A binder for this site has to cover exposed aromatic rings while also accommodating the charged and polar side chains around them. Nonpolar groups suit the rings, but polar groups that lose their water generally need new partners. The site lies on the SWIB/MDM2 domain of the putative SWIB domain-containing protein R508 from Acanthamoeba polyphaga mimivirus.

Target sequence: GFNKPQTVPQSLKDLLKINDDVLSRSKVTELMYKYFTDNKMYNSKTKREIIPNSKIKKLFGMKEGDIITFYNMQTWLKKVYNE

The starting minibinder, 94 residues long: MNKELLKILLETRKVVDEAIDKVLAKKDPKKELKEIKKLIKKAIKLANTPKARKIRMYAKEILDIVENPEKYGSGEALMADIAYDLQQAIEEAN

This is the structural model for those sequences.
């Protein structure tokens, strides 16, 4: 499952400052949530929701009103891996 | 689809939300993870038909995650994988 190494898309390497060419999906997820924390992207009212900044919107191809939750973040991330 | 199965999955979602709240508050979600384990074992048992195969697959993934939490480098990453699998299971159960 989560320990399977996968090629990291260049867009994720650039965003997350990853030097490795290959990381597990779970490690990338860990770095994604660190990015959200470091950039104070959690909704102040509902801390479970992540309000995307401009870089995340471009990365995920998000439209106005789109949100990231714990339940849909892997779906957004999967789109980046499939581009 | 078995309505009891859907009820168990929705109950699990409430506990997952509580666990997420604890992780974001830098608190230990151990109690919630134990409850998730209990509920997901019930879901696996209820998802015993060929039509419930995908639900059983996602539930078994959740079980593996809660039984091996040390494989995750953060509570957020742990909860994101649990939440994703649970959402997939719920969508299959509708």

All structures here are computed, and each effect reflects a prediction model's assessment of the interface, not a measurement.

The binder initially docks through helices 1 and 4. Helix 1 faces target loop residues including R48, F70 and Y71, while helix 4 shares those two rings and reaches target Y33 and Q74. Each design is made from and compared with the baseline, the best design so far.

## Design 1: Around helix 4

With E70K, G73H, S74K and D81Q, the design is predicted to bind worse. Loop position 70 stays off the target, while H73 gains packing against target F2, S26, T29 and E30. However, position 81 loses its hydrogen bond to target Q74, and binder D17 its salt bridge to target R48. These losses may outweigh the packing, and the start remains the baseline.

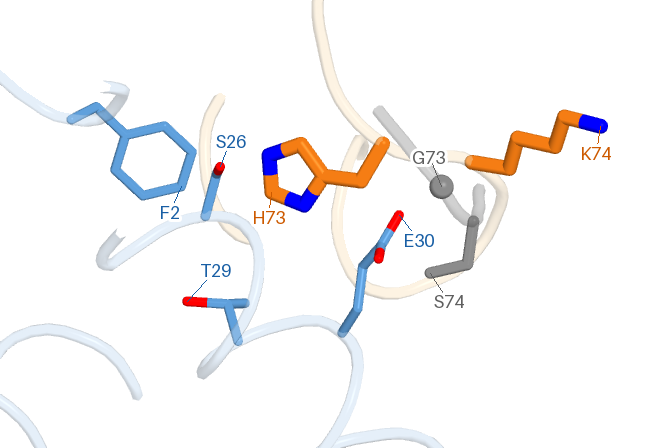
G73H and S74K near target F2, S26, T29 and E30, with old side chains gray, new ones orange and target residues blue. In every panel, a dashed line is a polar contact in that particular model; the description keeps to bonds found in a majority of the models.

## Design 2: Position 74

S74K alone leaves predicted binding about the same and is not kept. The helix 4 serine only grazes target E30, whereas lysine makes a backbone hydrogen bond with it. Despite their opposite charges, no salt bridge appears.

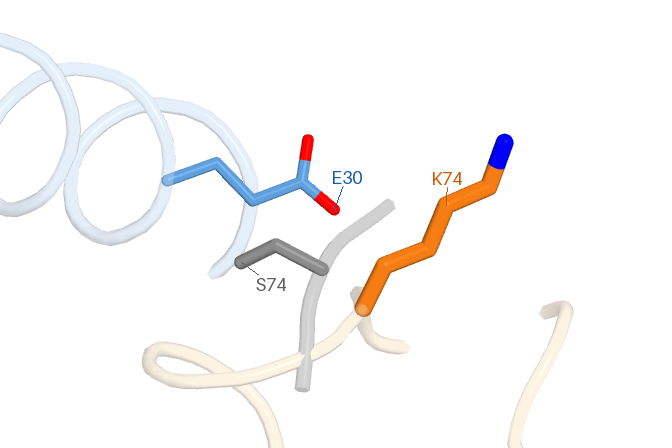
S74K beside target E30.

## Design 3: Methionine and proline

E76M and D81P are predicted to impair binding severely and are dropped. M76 meets target Y33 and F70 as glutamate does, but P81 trades the hydrogen bond to target Q74 for contact with F2. Proline lacks a backbone amide hydrogen, so it may disturb helix 4.

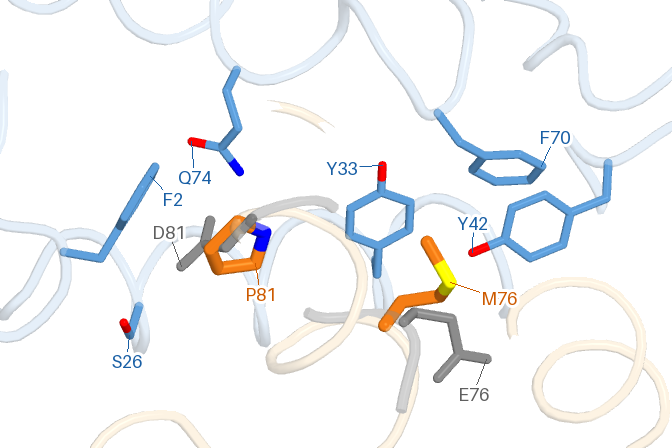
E76M and D81P with target F2, Y33, F70 and Q74.

## Design 4: Helices 1 and 4

A25E, S74K, E76L and D81Q give a slightly better predicted binder, the new baseline. Neither E25 nor K74 steadily touches the target. L76 lies against target Y33, F70 and now Y42, an aromatic patch that plausibly prefers leucine to a carboxylate. Q81 leaves target Q74 to touch F2 and hydrogen-bond with S26. No single mutation can be credited.

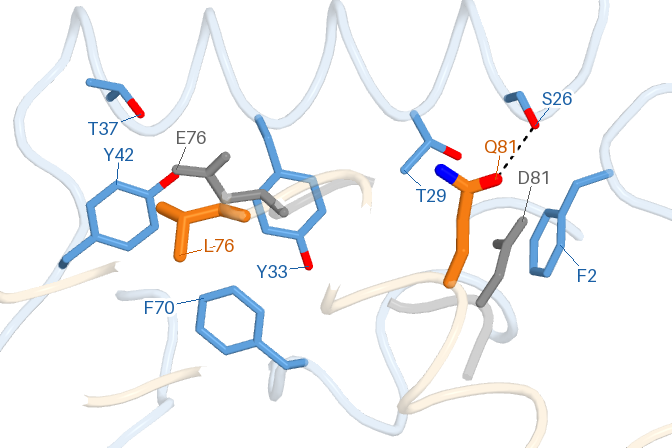
E76L and D81Q with target F2, S26, Y33, Y42 and F70.

## Design 5: Position 13

R13V in helix 1 is predicted to weaken binding, so arginine stays. Its long side chain rests on target Y71, which valine hardly reaches. Binder V16 and Q87 also lose their packing there, suggesting that arginine helps keep this ring covered.

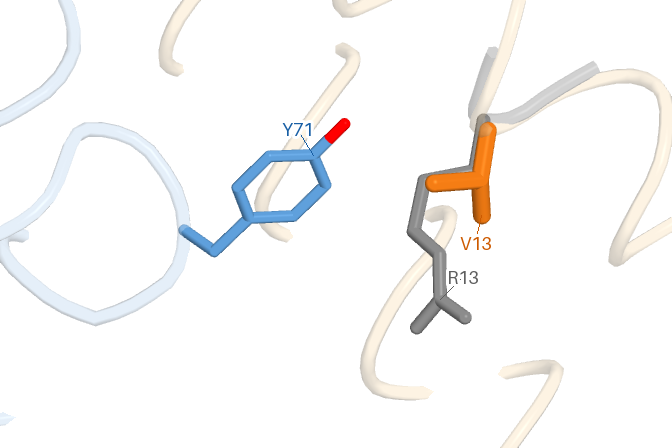
R13V beside target Y71.

## Design 6: A ring at 81

Q81F makes the design far less likely to bind, by the model, and is discarded. Phenylalanine touches target F2, S26 and T29, but its ring cannot replace glutamine's hydrogen bond to S26. Binder E61 also loses its hold on target F2. This partly polar patch may accommodate a bulky ring poorly.

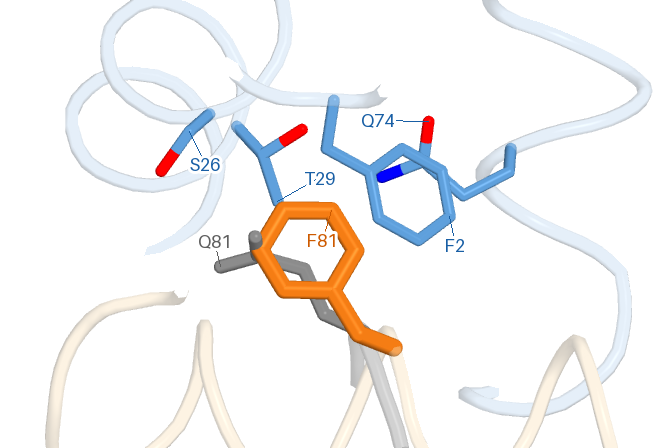
Q81F among target F2, S26, T29 and Q74.

## Design 7: The face of helix 4

A80S, A83D, Y84I and Q87G are predicted to bind far worse together, and none is kept. S80 gains a hydrogen bond to target Q74, but I84 loses tyrosine's bond to target K78, and G87 no longer reaches target Y71. D83 puts a charge against target F70 and Y71, where shedding water is probably costly.

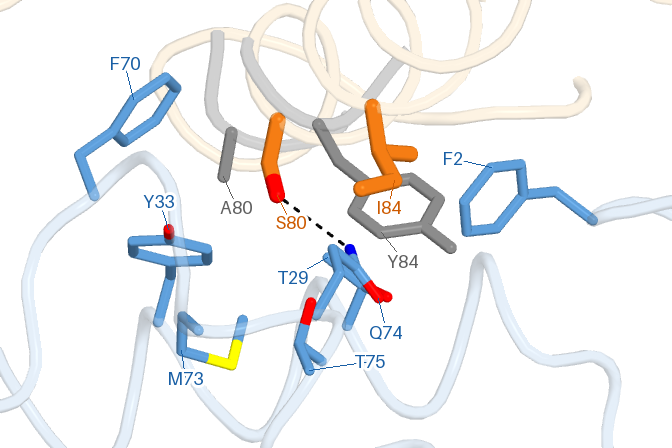
Y84I and A80S with target F2, Y33, F70 and Q74.

## Design 8: Along the chain

M1S, P50K, G73H and Q81D yield a much poorer predicted binder, leaving the baseline unchanged. Positions 1 and 50 lie off the interface. H73 gains hydrogen bonds to target S26, but the shorter D81 loses its contact there, and binder E61 leaves target F2. The histidine's new bonds apparently do not compensate.

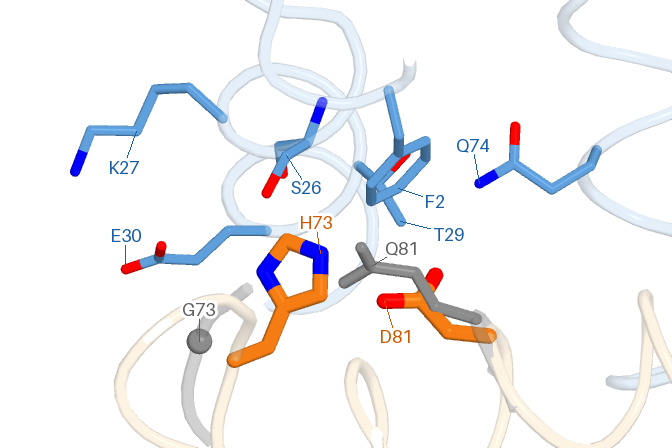
G73H and Q81D near target F2, S26 and E30.

## Design 9: Helices 2 and 4

I36V, K37L, G73H and Y84H are predicted to improve binding slightly, and all enter the baseline. The two helix 2 positions have no steady target contact. This time H73 meets target K34, while H84 keeps target Q74 but gives up F2 and K78. Binder L24 regains target K47 and F70. These mixed changes do not reveal which mutation helps.

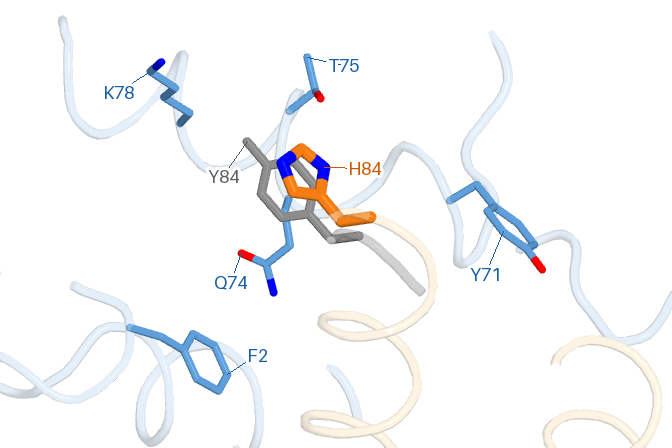
Y84H with target F2, Q74 and K78.

## Design 10: Two charges

V16K and A83E are predicted to weaken binding greatly and are set aside. K16 in helix 1, like valine, only brushes target Y71. E83 keeps target Y71 but loses F70, and binder R13 loses its packing on Y71. As in design 7, an acid at 83 seems ill suited to these rings, though neither design isolates it.

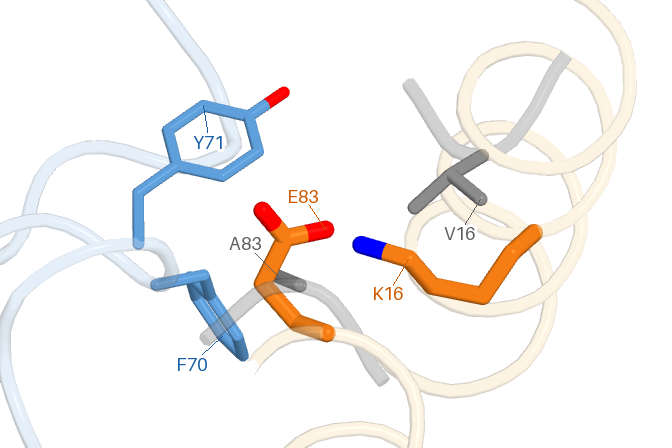
A83E and V16K beside target F70 and Y71.

## Design 11: Methionine and smaller residues

With L24M, H73G, A83S and H84S, the design is predicted to bind far worse, and the baseline stands. M24 keeps target Y42 but exchanges K47 and F70 for R48, while G73 loses target K34. Both serines retain their positions' contacts. The whole binder shifts, making the cause hard to locate.

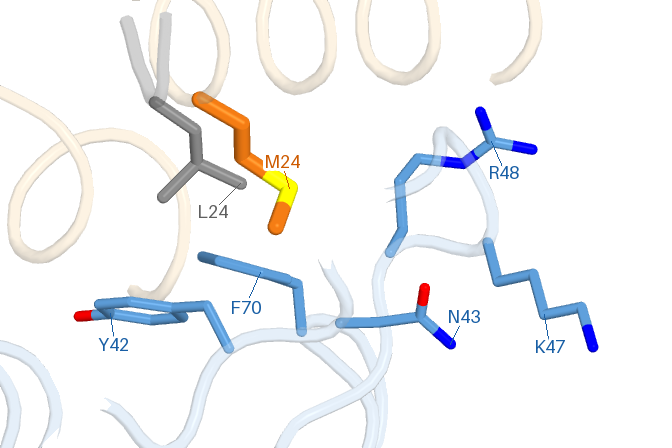
L24M among target Y42, K47, R48 and F70.

## Design 12: Aromatic side chains

V16Y, D21W, A83Y and Q87Y make binding far less likely, by the model, and are dropped. W21 spreads over target loop residues but forfeits the salt bridge to target R48, and binder D17 loses its own. Y83 hydrogen-bonds to target Y71 but leaves F70, while Y16 and Y87 find no steady partner. The binder repositions, perhaps to make room for the rings.

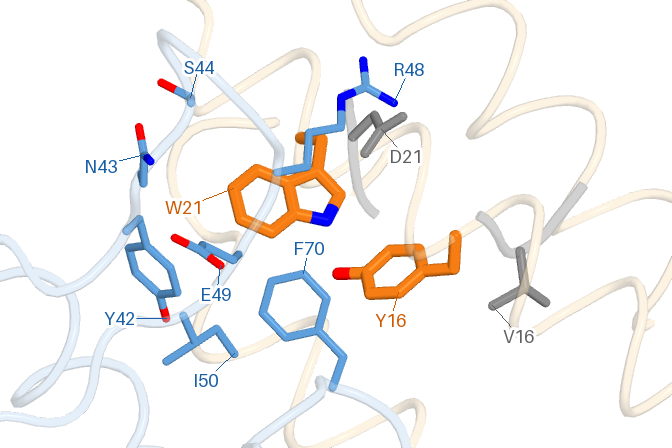
D21W and V16Y with target Y42, S44, R48, E49 and F70.

## Design 13: Helices 2 and 3

K41E and A59I are predicted to strengthen binding slightly, and both join the baseline. Neither position steadily touches the target before or after, so contacts do not explain the gain.

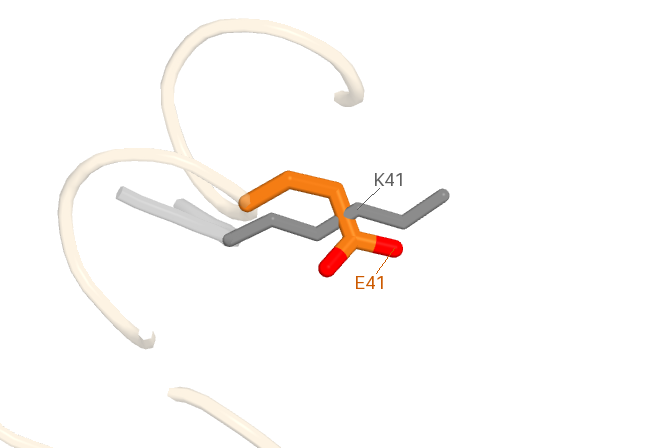
K41E, with no target residue close enough to draw.

## Design 14: Uncharged replacements

V16L, I20M, Y72T and Q87V give a poorer predicted binder and are not retained. M20 keeps target R48 and F70 and, like V87, packs against Y71. L16 still only skims that ring, T72 loses a faint contact with target T37, and binder A83 loses target F70. The added packing may come at the expense of fit nearby.

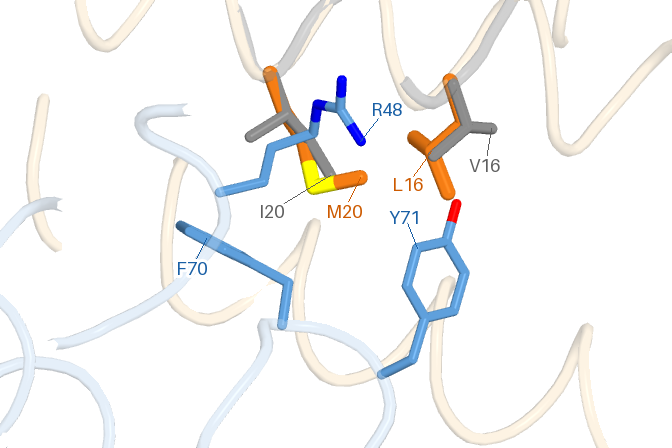
I20M and V16L near target R48, F70 and Y71.

## Design 15: Position 83

A83S makes little difference to predicted binding, so alanine stays. Serine sits against target F70 and Y71 just as alanine does. A small hydroxyl seems tolerable here, which suggests that the loss in design 11 involves its other mutations.

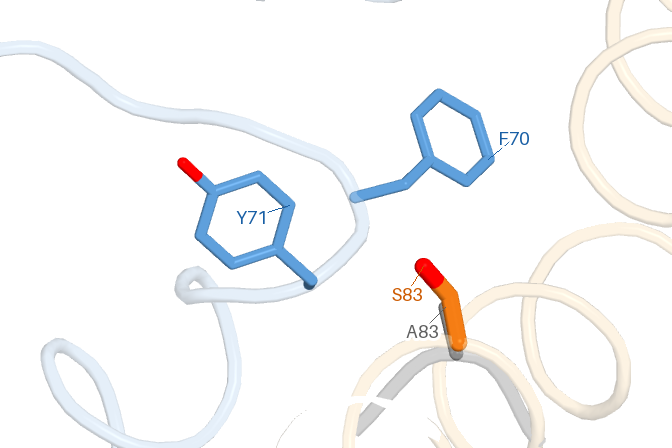
A83S beside target F70 and Y71.

## Design 16: Two isoleucines

V16I and H73I are predicted to impair binding and are discarded. Position 16 remains at the edge of target Y71. I73 extends contact from target K34 to E30, Y33 and T37, but this largely polar surface may prefer histidine, whose side chain can hydrogen-bond.

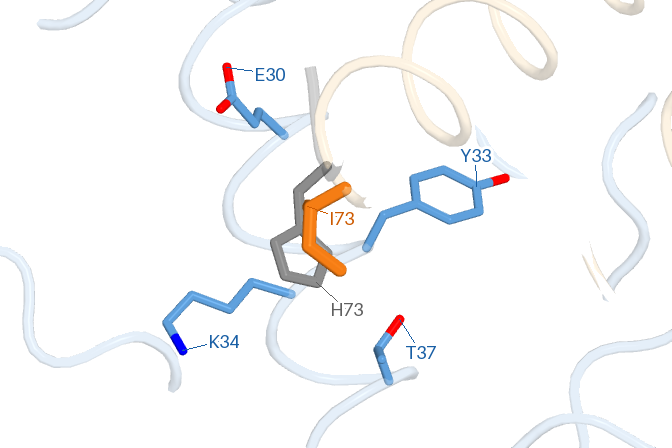
H73I with target E30, Y33, K34 and T37.

## Design 17: A ring at 79

M79F in helix 4 is predicted to improve binding and is kept. Methionine makes no steady target contact, whereas phenylalanine rests against target F70. Its rigid ring plausibly fills out the nonpolar surface around F70, alongside binder I20, L24, L76 and A83.

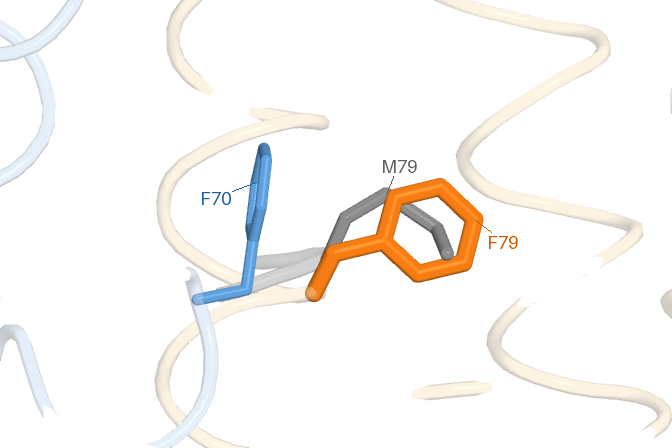
M79F beside target F70.

## The resulting binder

Design 17 is the best overall, carrying A25E, I36V, K37L, K41E, A59I, G73H, S74K, E76L, M79F, D81Q and Y84H. It is predicted to bind far better than the start, and its interface is modelled with confidence.

Final sequence: MNKELLKILLETRKVVDEAIDKVLEKKDPKKELKEVLKLIEKAIKLANTPKARKIRMYIKEILDIVENPEKYHKGLALFAQIAHDLQQAIEEAN

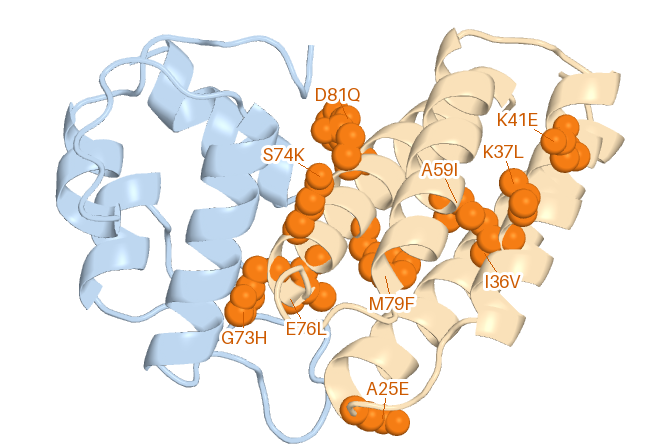
The final complex, with the target pale blue, the binder pale orange and side chains that differ from the start as orange spheres.

The predictions favor nonpolar cover for target Y33, Y42 and F70, supplied by binder I20, L24, L76, F79 and A80. Of these, only F79 has its benefit isolated. On helix 1, they favor a long side chain at 13 to reach target Y71, and the best design keeps acids at 17 and 21 to pair with target R48. On helix 4, they favor a small residue at 83 and glutamine over phenylalanine at 81, with more tentative support for histidine at 73.

The predictions argue against shortening position 13 or putting a bulky ring at 81. Designs with several mutations also caution against proline in helix 4, charge or bulk at 83, and giving up the salt bridges to target R48 for more packing.